Nanobody variants against a cold shock domain-containing protein from Chloroflexota

The target was a cold shock domain-containing protein from Chloroflexota: MKTAVSSTTDTAEKDLSFTPPATIQIDPQTGKYLGRMKWFNSRKGYGFIMRGGGEEIFFHKSNTLVDPEQLQEGQWVLYDVEETNKGPEATDVEPYEGDTSLLE

Starting nanobody, numbered sequentially along the chain: QVQLQESGGGLVQAGGSLRLSCAASGNTENIYDMGWYRQAPGKEREFVASIDSYGDTDYADSVKGRFTISRDNAKNTVYLQMNSLKPEDTAVYYCAVEVIDRGRTITPKDYWGQGTQVTVSS

Backbone model:
């Protein structure tokens, strides 16, 4: 008997709800970076955007162009990158309203 | 990598005030959030208040209007001013900080103090 279903197999976690971007992409209309929302925590006031290539970027709620509660997990967003003494930070975060079928 | 030193706990009569302090040392540059939690005997630890590095504050409903959190970034110290204290505020108060290391994959990490006892007598 070579089969046993592992009871410690990964649970259905949030990282299984959408495909992360394959690469870091730039929207040619705006010149801003594209990414997918990983999550936003309203109590903590920050969230993460999945950039592509396994990279993530931090953003604070003060750096969004919309109410960050409107930004859903897996939603495509546009953002700029600011280098800070604490590392890179996404700024001017907003929903991407273009055709997502072209995005990787 | 972050050490926390709490002070300011003690015994106080109902209606009184206390001010808790928590000084952070070590690798403090990437501290995002500083805050306070409390645990009364037989209860789960509960959130009290927090303040982030952008100055935003959050409070548990049970303490709004009575407690005020503040932060001195130059000293890496967070304060909790506790006014109009009630016996139900009796608990061990824990300082906590959240560090966000902004590498390729961002991993938040929490550090906790040892706790300071606050006892409010009726």
């Amino acid at each position: 008997m070579k089969t046993a279903v592992s009871s410690t197999t990964d649970t259905a976690e949030k990282d299984l709800s959408f495909t992360p971007p394959a690469t870091i992409q730039i929207d040619p209309q705006t010149g801003k970076y594209l990414g997918r929302m990983k999550w936003f925590n309203s109590r903590k006031g920050y969230g993460f955007i999945m950039r592509g290539g396994g990279e993530e970027i931090f953003f604070h709620k003060s750096n969004t162009l919309v109410d960050p509660e409107q930004l859903q997990e897996g939603q495509w967003v546009l953002y700029d990158v600011e280098e800070t003494n604490k590392g890179p930070e996404a700024t001017d975060v907003e929903p991407y309203e273009g055709d997502t079928s072209l995005l990787e | 990598q972050v050490q926390l030193q709490e002070s300011g706990g003690g015994l106080v009569q109902a209606g009184g005030s206390l001010r808790l302090s928590c000084a952070a040392s070590g690798n403090t540059e990437n501290i995002y959030d500083m805050g306070w939690y409390r645990q009364a005997p037989g209860k789960e630890r509960e959130f009290v208040a927090s303040i982030d590095s952008y100055g935003d504050t959050d409070y548990a409903d049970s303490v709004k209007g009575r407690f005020t959190i503040s932060r001195d970034n130059a000293k890496n110290t967070v304060y909790l001013q506790m006014n109009s204290l009630k016996p139900e505020d009796t608990a061990v108060y824990y300082c906590a900080v959240e560090v966000i290391d902004r590498g390729r994959t961002i991993t938040p990490k929490d550090y906790w103090g040892q706790g300071t006892q606050v006892t409010v007598s009726s």

All structures and effects on binding described here came from computational prediction, not from experiment.

The first mutant, R104P in the binder's CDR3, left predicted binding about the same. Arg104 had formed a salt bridge with target Glu55 and a hydrogen bond to the backbone of Gly53. Proline gave up both but kept the backbone-to-backbone hydrogen bond with target Glu56. The pose shifted, and a new salt bridge between binder Asp33 and target Lys44 may have offset the losses. The starting design remained the baseline.

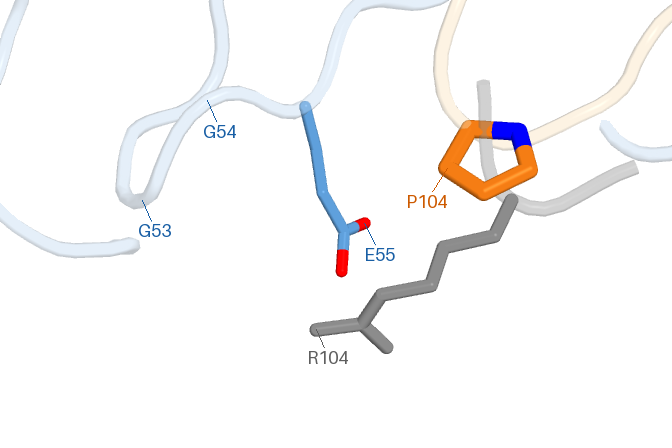
R104P near target Gly53, Gly54 and Glu55, with the old side chain in gray, the new one in orange and target residues in blue. Here and below, any dashes link polar atoms that lie close in one sampled model; a bond that most other predictions lack is treated as absent in the text.

Combining I31L in CDR1 with R104L weakened the modelled interaction. Ile31 had only grazed target Lys86, whereas Leu31 hydrogen-bonded to it through the backbone in a shifted pose. Leu104 still lay against target Glu55 but lost the salt bridge and the hydrogen bonds to Gly53 and Glu56. The Glu56 bond, which proline had preserved, may have mattered, although neither replacement was tested alone.

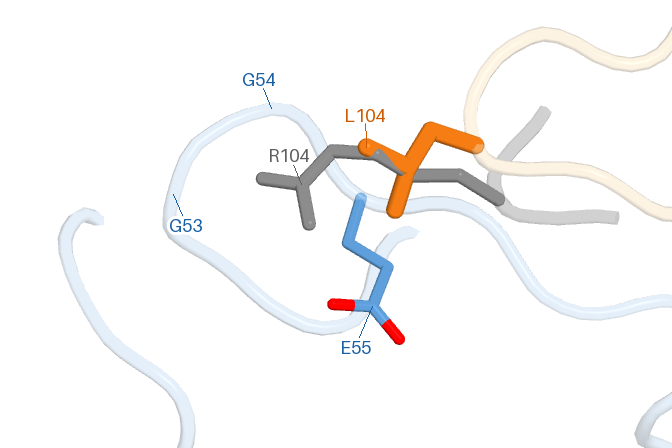
R104L beside target Gly53, Gly54 and Glu55.

Y32A in CDR1 was predicted to diminish binding. Tyr32 had rested against target Lys44, Tyr46, Phe58 and His60 and hydrogen-bonded to the Lys44 backbone. Alanine made no lasting contact, and the pose moved. Binder Asp56 gained a hydrogen bond to target His60, apparently too little to make up for taking a ring out of this aromatic patch.

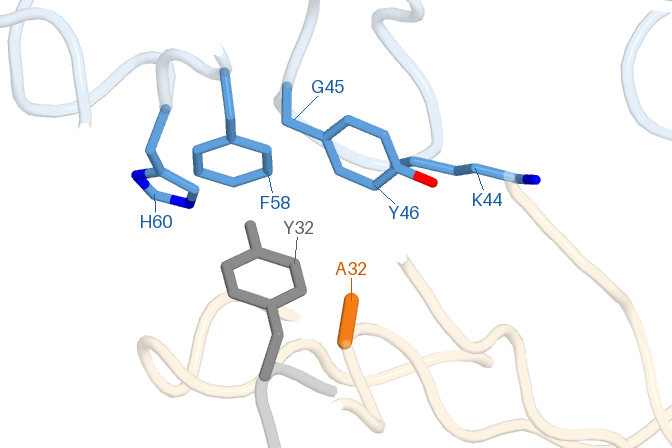
Y32A among target Lys44, Gly45, Tyr46, Phe58 and His60.

Pairing Y32A with P108L in CDR3 also gave a predicted loss. Pro108 had touched only target Phe48, while the longer leucine reached Trp39 and Tyr46 as well. Ala32 again had no stable contact, binder Asp56 traded its salt bridge with target Lys61 for a hydrogen bond to His60, and binder Glu98 stopped leaning on target Tyr46. Any benefit from the leucine may have been hidden by the missing tyrosine.

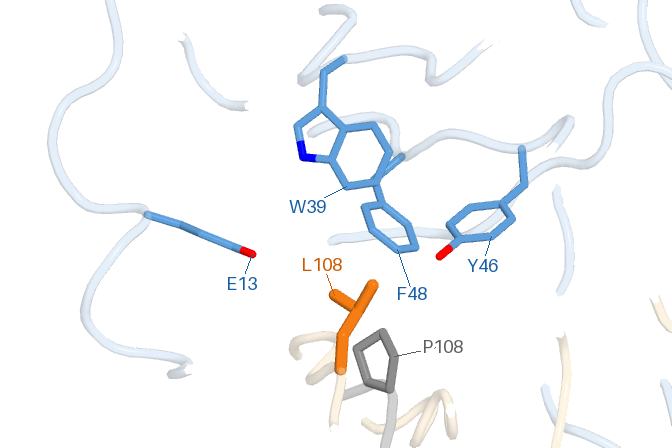
P108L with target Trp39, Tyr46 and Phe48.

Y32W together with D56N in CDR2 was predicted to be harmful. Tryptophan still met target Tyr46, Phe58 and His60 but lost the contact with Lys44, including the backbone hydrogen bond. Asn56 hydrogen-bonded to target His60 in place of the salt bridge with Lys61, and binder Tyr54 came away from target Phe58. The larger ring may have fitted poorly, but its effect could not be separated from that of D56N.

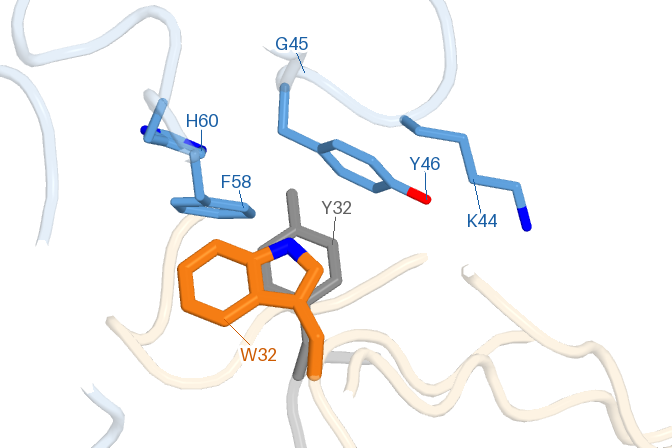
Y32W among target Lys44, Gly45, Tyr46, Phe58 and His60.

With I106V in CDR3, the modelled interaction was essentially unchanged. The shorter valine no longer reached target Phe58, but it kept the contacts with Phe48, Glu56 and Ile57 and the backbone hydrogen bond to Glu56. The pose shifted, and binder Asp56 lost its salt bridge with target Lys61. Neither lost contact seemed essential, and the baseline stayed as it was.

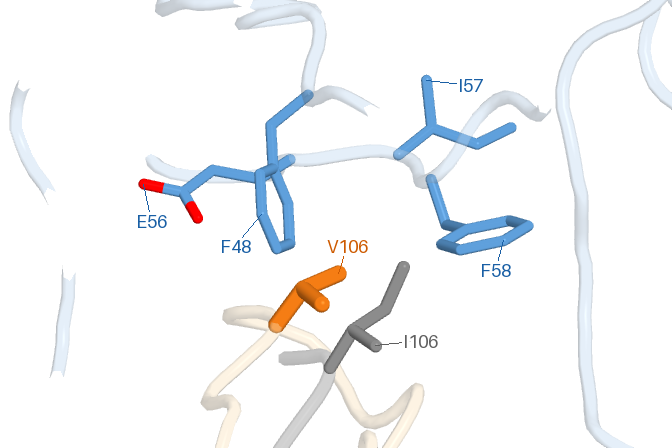
I106V against target Phe48, Glu56, Ile57 and Phe58.

I106P, at the same position, was predicted to boost binding. Proline stayed against target Phe48 and Glu56 while giving up Ile57, Phe58 and the backbone hydrogen bond, and binder Pro108 gained contact with target Tyr46. The contacts alone did not explain the gain. Proline restricts backbone rotation, so it may have held CDR3 in a shape that suited the target's strands. This mutant became the baseline.

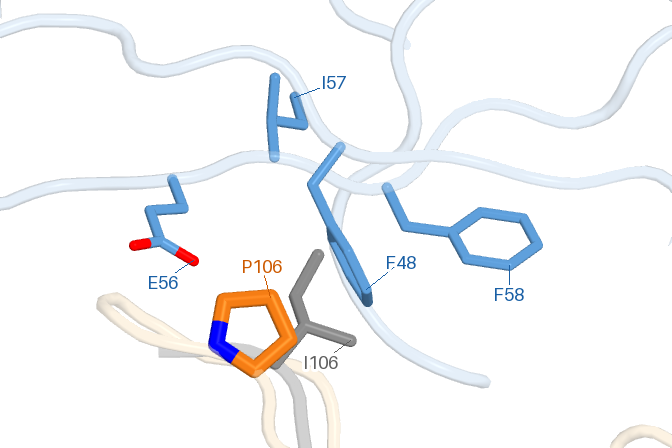
I106P against target Phe48, Glu56, Ile57 and Phe58.

On that baseline, Y32E made the modelled interaction weaker. Glutamate still touched target Phe58 and formed a salt bridge with Lys86, but it left Tyr46, His60 and the Lys44 backbone. New hydrogen bonds joined binder Ser53 to target Lys86 and binder Tyr54 to target Asn63. However, Tyr54 and Pro108 each lost an aromatic partner on the target, and binder Arg71 came close to the similarly charged Lys86. Polar contacts appeared to be a poor exchange for ring packing here.

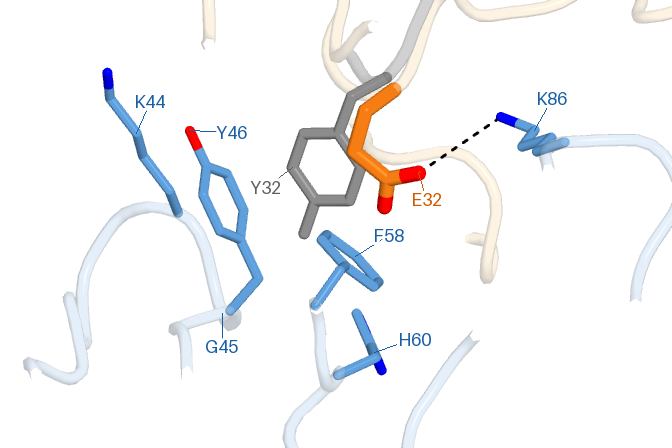
Y32E with target Lys44, Tyr46, Phe58, His60 and Lys86.

The CDR1 replacement D33E was predicted to be harmless, with no gain either. Neither aspartate nor the longer glutamate held a consistent contact with the target in this pose, and the charge was unchanged. Asp33 was retained.

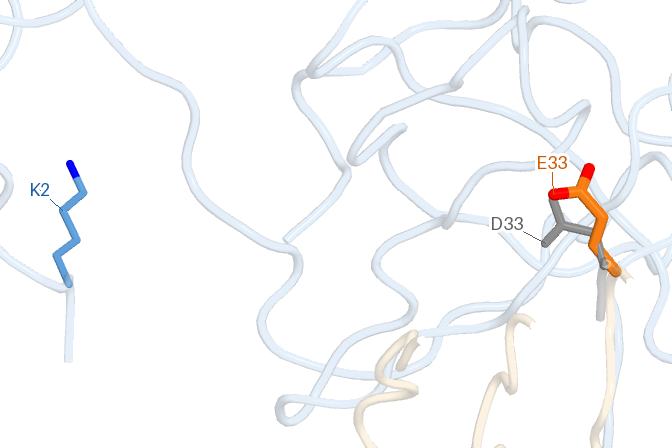
D33E shown with target Lys2.

T105N in CDR3 made little difference to predicted binding. Thr105 had brushed target Gly54, and asparagine made similarly faint contact with Gly54, Glu55 and Glu56. The position seemed peripheral, and the replacement was not carried forward.

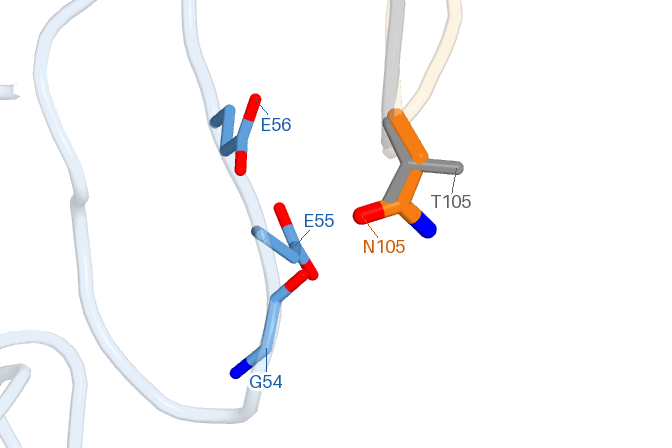
T105N near target Gly54, Glu55 and Glu56.

S53D in CDR2 brought a predicted gain. Serine had scarcely reached target Lys86, whereas aspartate settled against this loop residue and formed a salt bridge with it. The charge pair probably accounted for the improvement, despite binder Pro108 losing contact with target Tyr46. Unlike Y32E, this replacement engaged Lys86 without sacrificing an aromatic side chain. S53D joined I106P in the baseline.

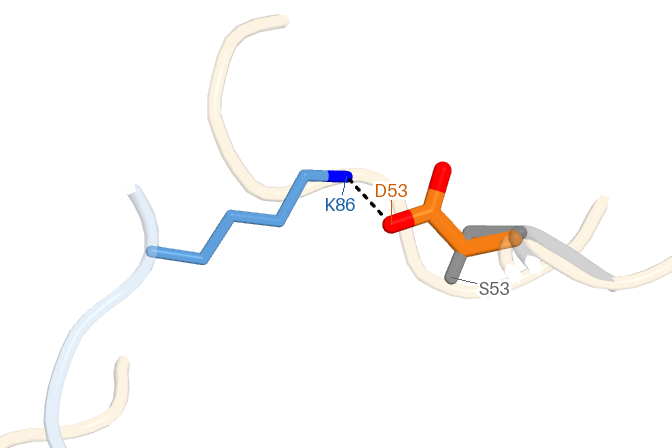
S53D beside target Lys86.

R104A left the modelled interaction about as strong as before. Alanine lost the salt bridge with target Glu55 but still touched that residue and kept the backbone hydrogen bond with Glu56. In the shifted pose, binder Asp56 came against target Lys61. As with R104P, the backbone at this position appeared to matter more than the charge. The baseline kept Arg104.

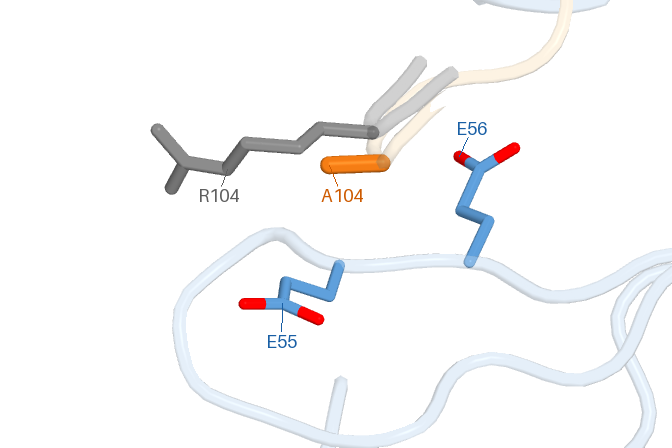
R104A near target Glu55 and Glu56, with the old binder laid onto the new pose.

A predicted loss followed from Y32S. In the baseline, Tyr32 lay against target Tyr46, Phe58 and His60 and hydrogen-bonded to both His60 and the Lys44 backbone. Serine maintained none of these contacts. It also carries a hydroxyl, but presumably was too short to bring it within reach or to fill the space left by the ring.

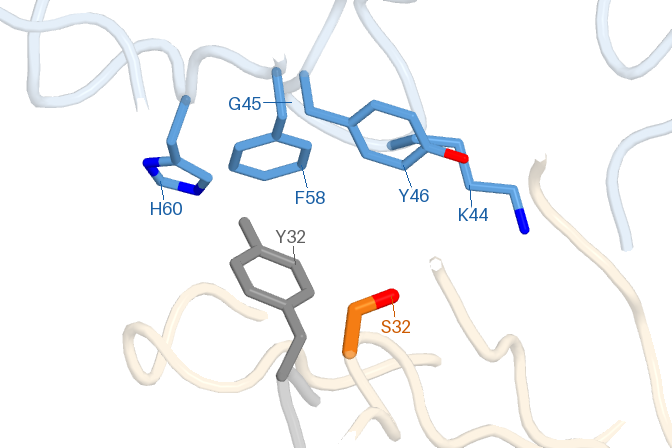
Y32S among target Lys44, Gly45, Tyr46, Phe58 and His60.

I100F in CDR3 was predicted to diminish binding. Phenylalanine touched the same target residues as isoleucine, namely Tyr46, Phe48 and Phe58. Nearby, binder Arg102 lost contact with target Gly87, and binder Pro108 with target Phe48. The bulkier ring may have displaced its neighbours in the loop without finding any new partner of its own.

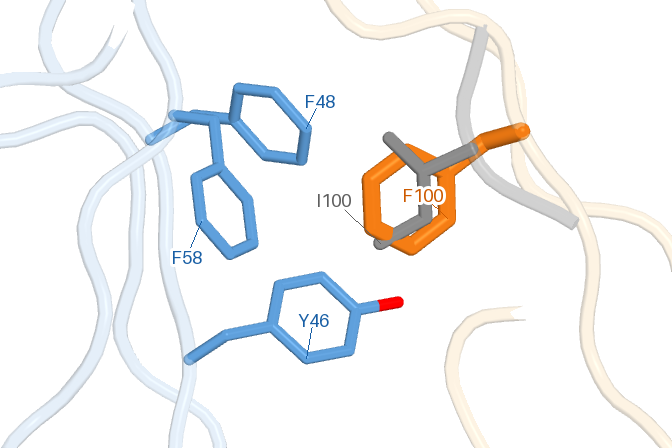
I100F against target Tyr46, Phe48 and Phe58.

P106I, which restored the starting residue, made the modelled interaction much weaker. Proline had touched target Phe48 and Glu56, but isoleucine now met only Phe48. Binder Arg104 also lost its packing and salt bridge with target Glu55 and its backbone hydrogen bond with Glu56. This spread of damage along CDR3 supported the idea that Pro106 organised the loop.

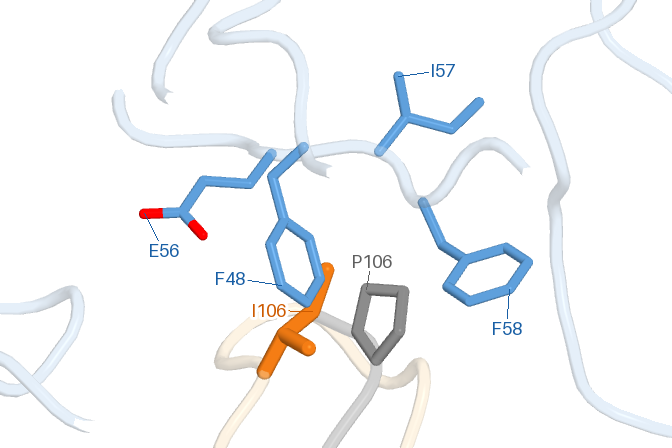
P106I against target Phe48, Glu56, Ile57 and Phe58.

The double CDR3 replacement E98L and P108I was predicted to be helpful. Leu98 stayed against target Tyr46, giving up glutamate's hydrogen bond to it and the salt bridge with Lys44. Ile108 spread across target Trp39, Tyr46 and Phe48, where proline had reached only Phe48. As the pose shifted, binder Asp56 met target Lys61, binder Arg102 met target Pro88, and binder Ile100 left target Phe48. Broader nonpolar coverage of the aromatic surface was a plausible cause, though neither replacement could be credited alone. Both entered the baseline.

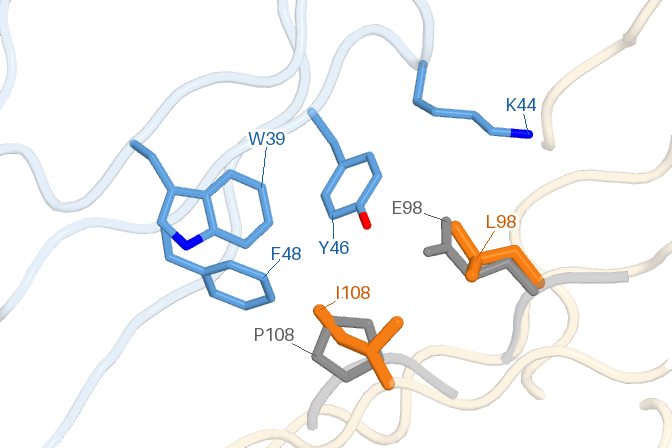
P108I and E98L with target Trp39, Lys44, Tyr46 and Phe48.

Predicted binding held steady with L98M. Methionine kept leucine's contact with target Tyr46 and added one with Lys44, to no evident advantage. Either medium-sized nonpolar side chain seemed to suit the site, and Leu98 was kept.

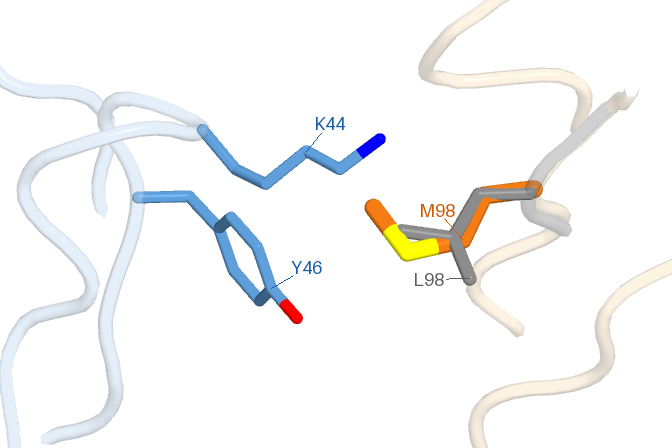
L98M near target Lys44 and Tyr46, with the old binder laid onto the new pose.

D33S combined with L98W was predicted to be harmful. In this baseline, Asp33 lay against target Lys44 and formed a salt bridge with it, and serine lost that contact altogether. Trp98 touched target Lys44 in place of Tyr46. The missing charge pair, the lost aromatic contact or both could have been responsible, and the baseline was unchanged.

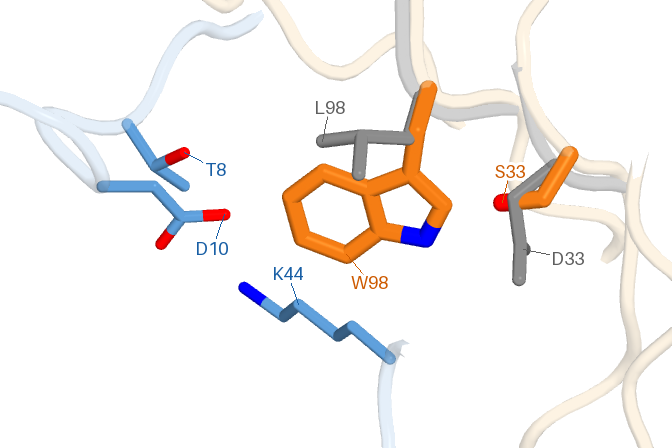
L98W and D33S with target Thr8, Asp10 and Lys44, with the old binder laid onto the new pose.

The best design carried S53D, E98L, I106P and P108I. Its interface was modelled with confidence, and its predicted binding was far stronger than that of the starting nanobody.

Final sequence: QVQLQESGGGLVQAGGSLRLSCAASGNTENIYDMGWYRQAPGKEREFVASIDDYGDTDYADSVKGRFTISRDNAKNTVYLQMNSLKPEDTAVYYCAVLVIDRGRTPTIKDYWGQGTQVTVSS

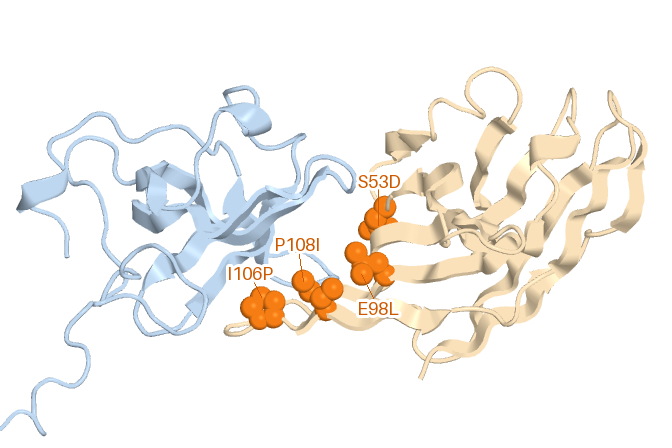
The whole final complex, with the target in pale blue, the binder in pale orange and side chains that differ from the start as orange spheres.

Overall, the predictions favored a binder that covered the aromatic face formed by target Trp39, Tyr46, Phe48, Phe58 and His60. Binder position 32 called for tyrosine, which supplied both ring packing and hydrogen bonds, and every mutant lacking it was a predicted loss. Isoleucine was preferred to phenylalanine at 100, and leucine or methionine at 98 worked alongside isoleucine at 108. Proline was strongly favored over isoleucine at 106 once Asp53 was present, probably for its effect on loop shape.

Around that face, the predictions favored aspartate at binder position 53, opposite target Lys86. Binder Asp52, Tyr54 and Arg102 held target His60, Phe58 and Glu89 between them, and framework Tyr37 and Phe47 reached target Lys44 and Arg43, but none of these binder residues was varied. Position 104 tolerated other side chains when its backbone bond with target Glu56 survived. The changes to avoid, by these predictions, were small or acidic residues at binder position 32, a bulky ring at 100, a return to isoleucine at 106, and tryptophan at 98 combined with loss of the acid at 33.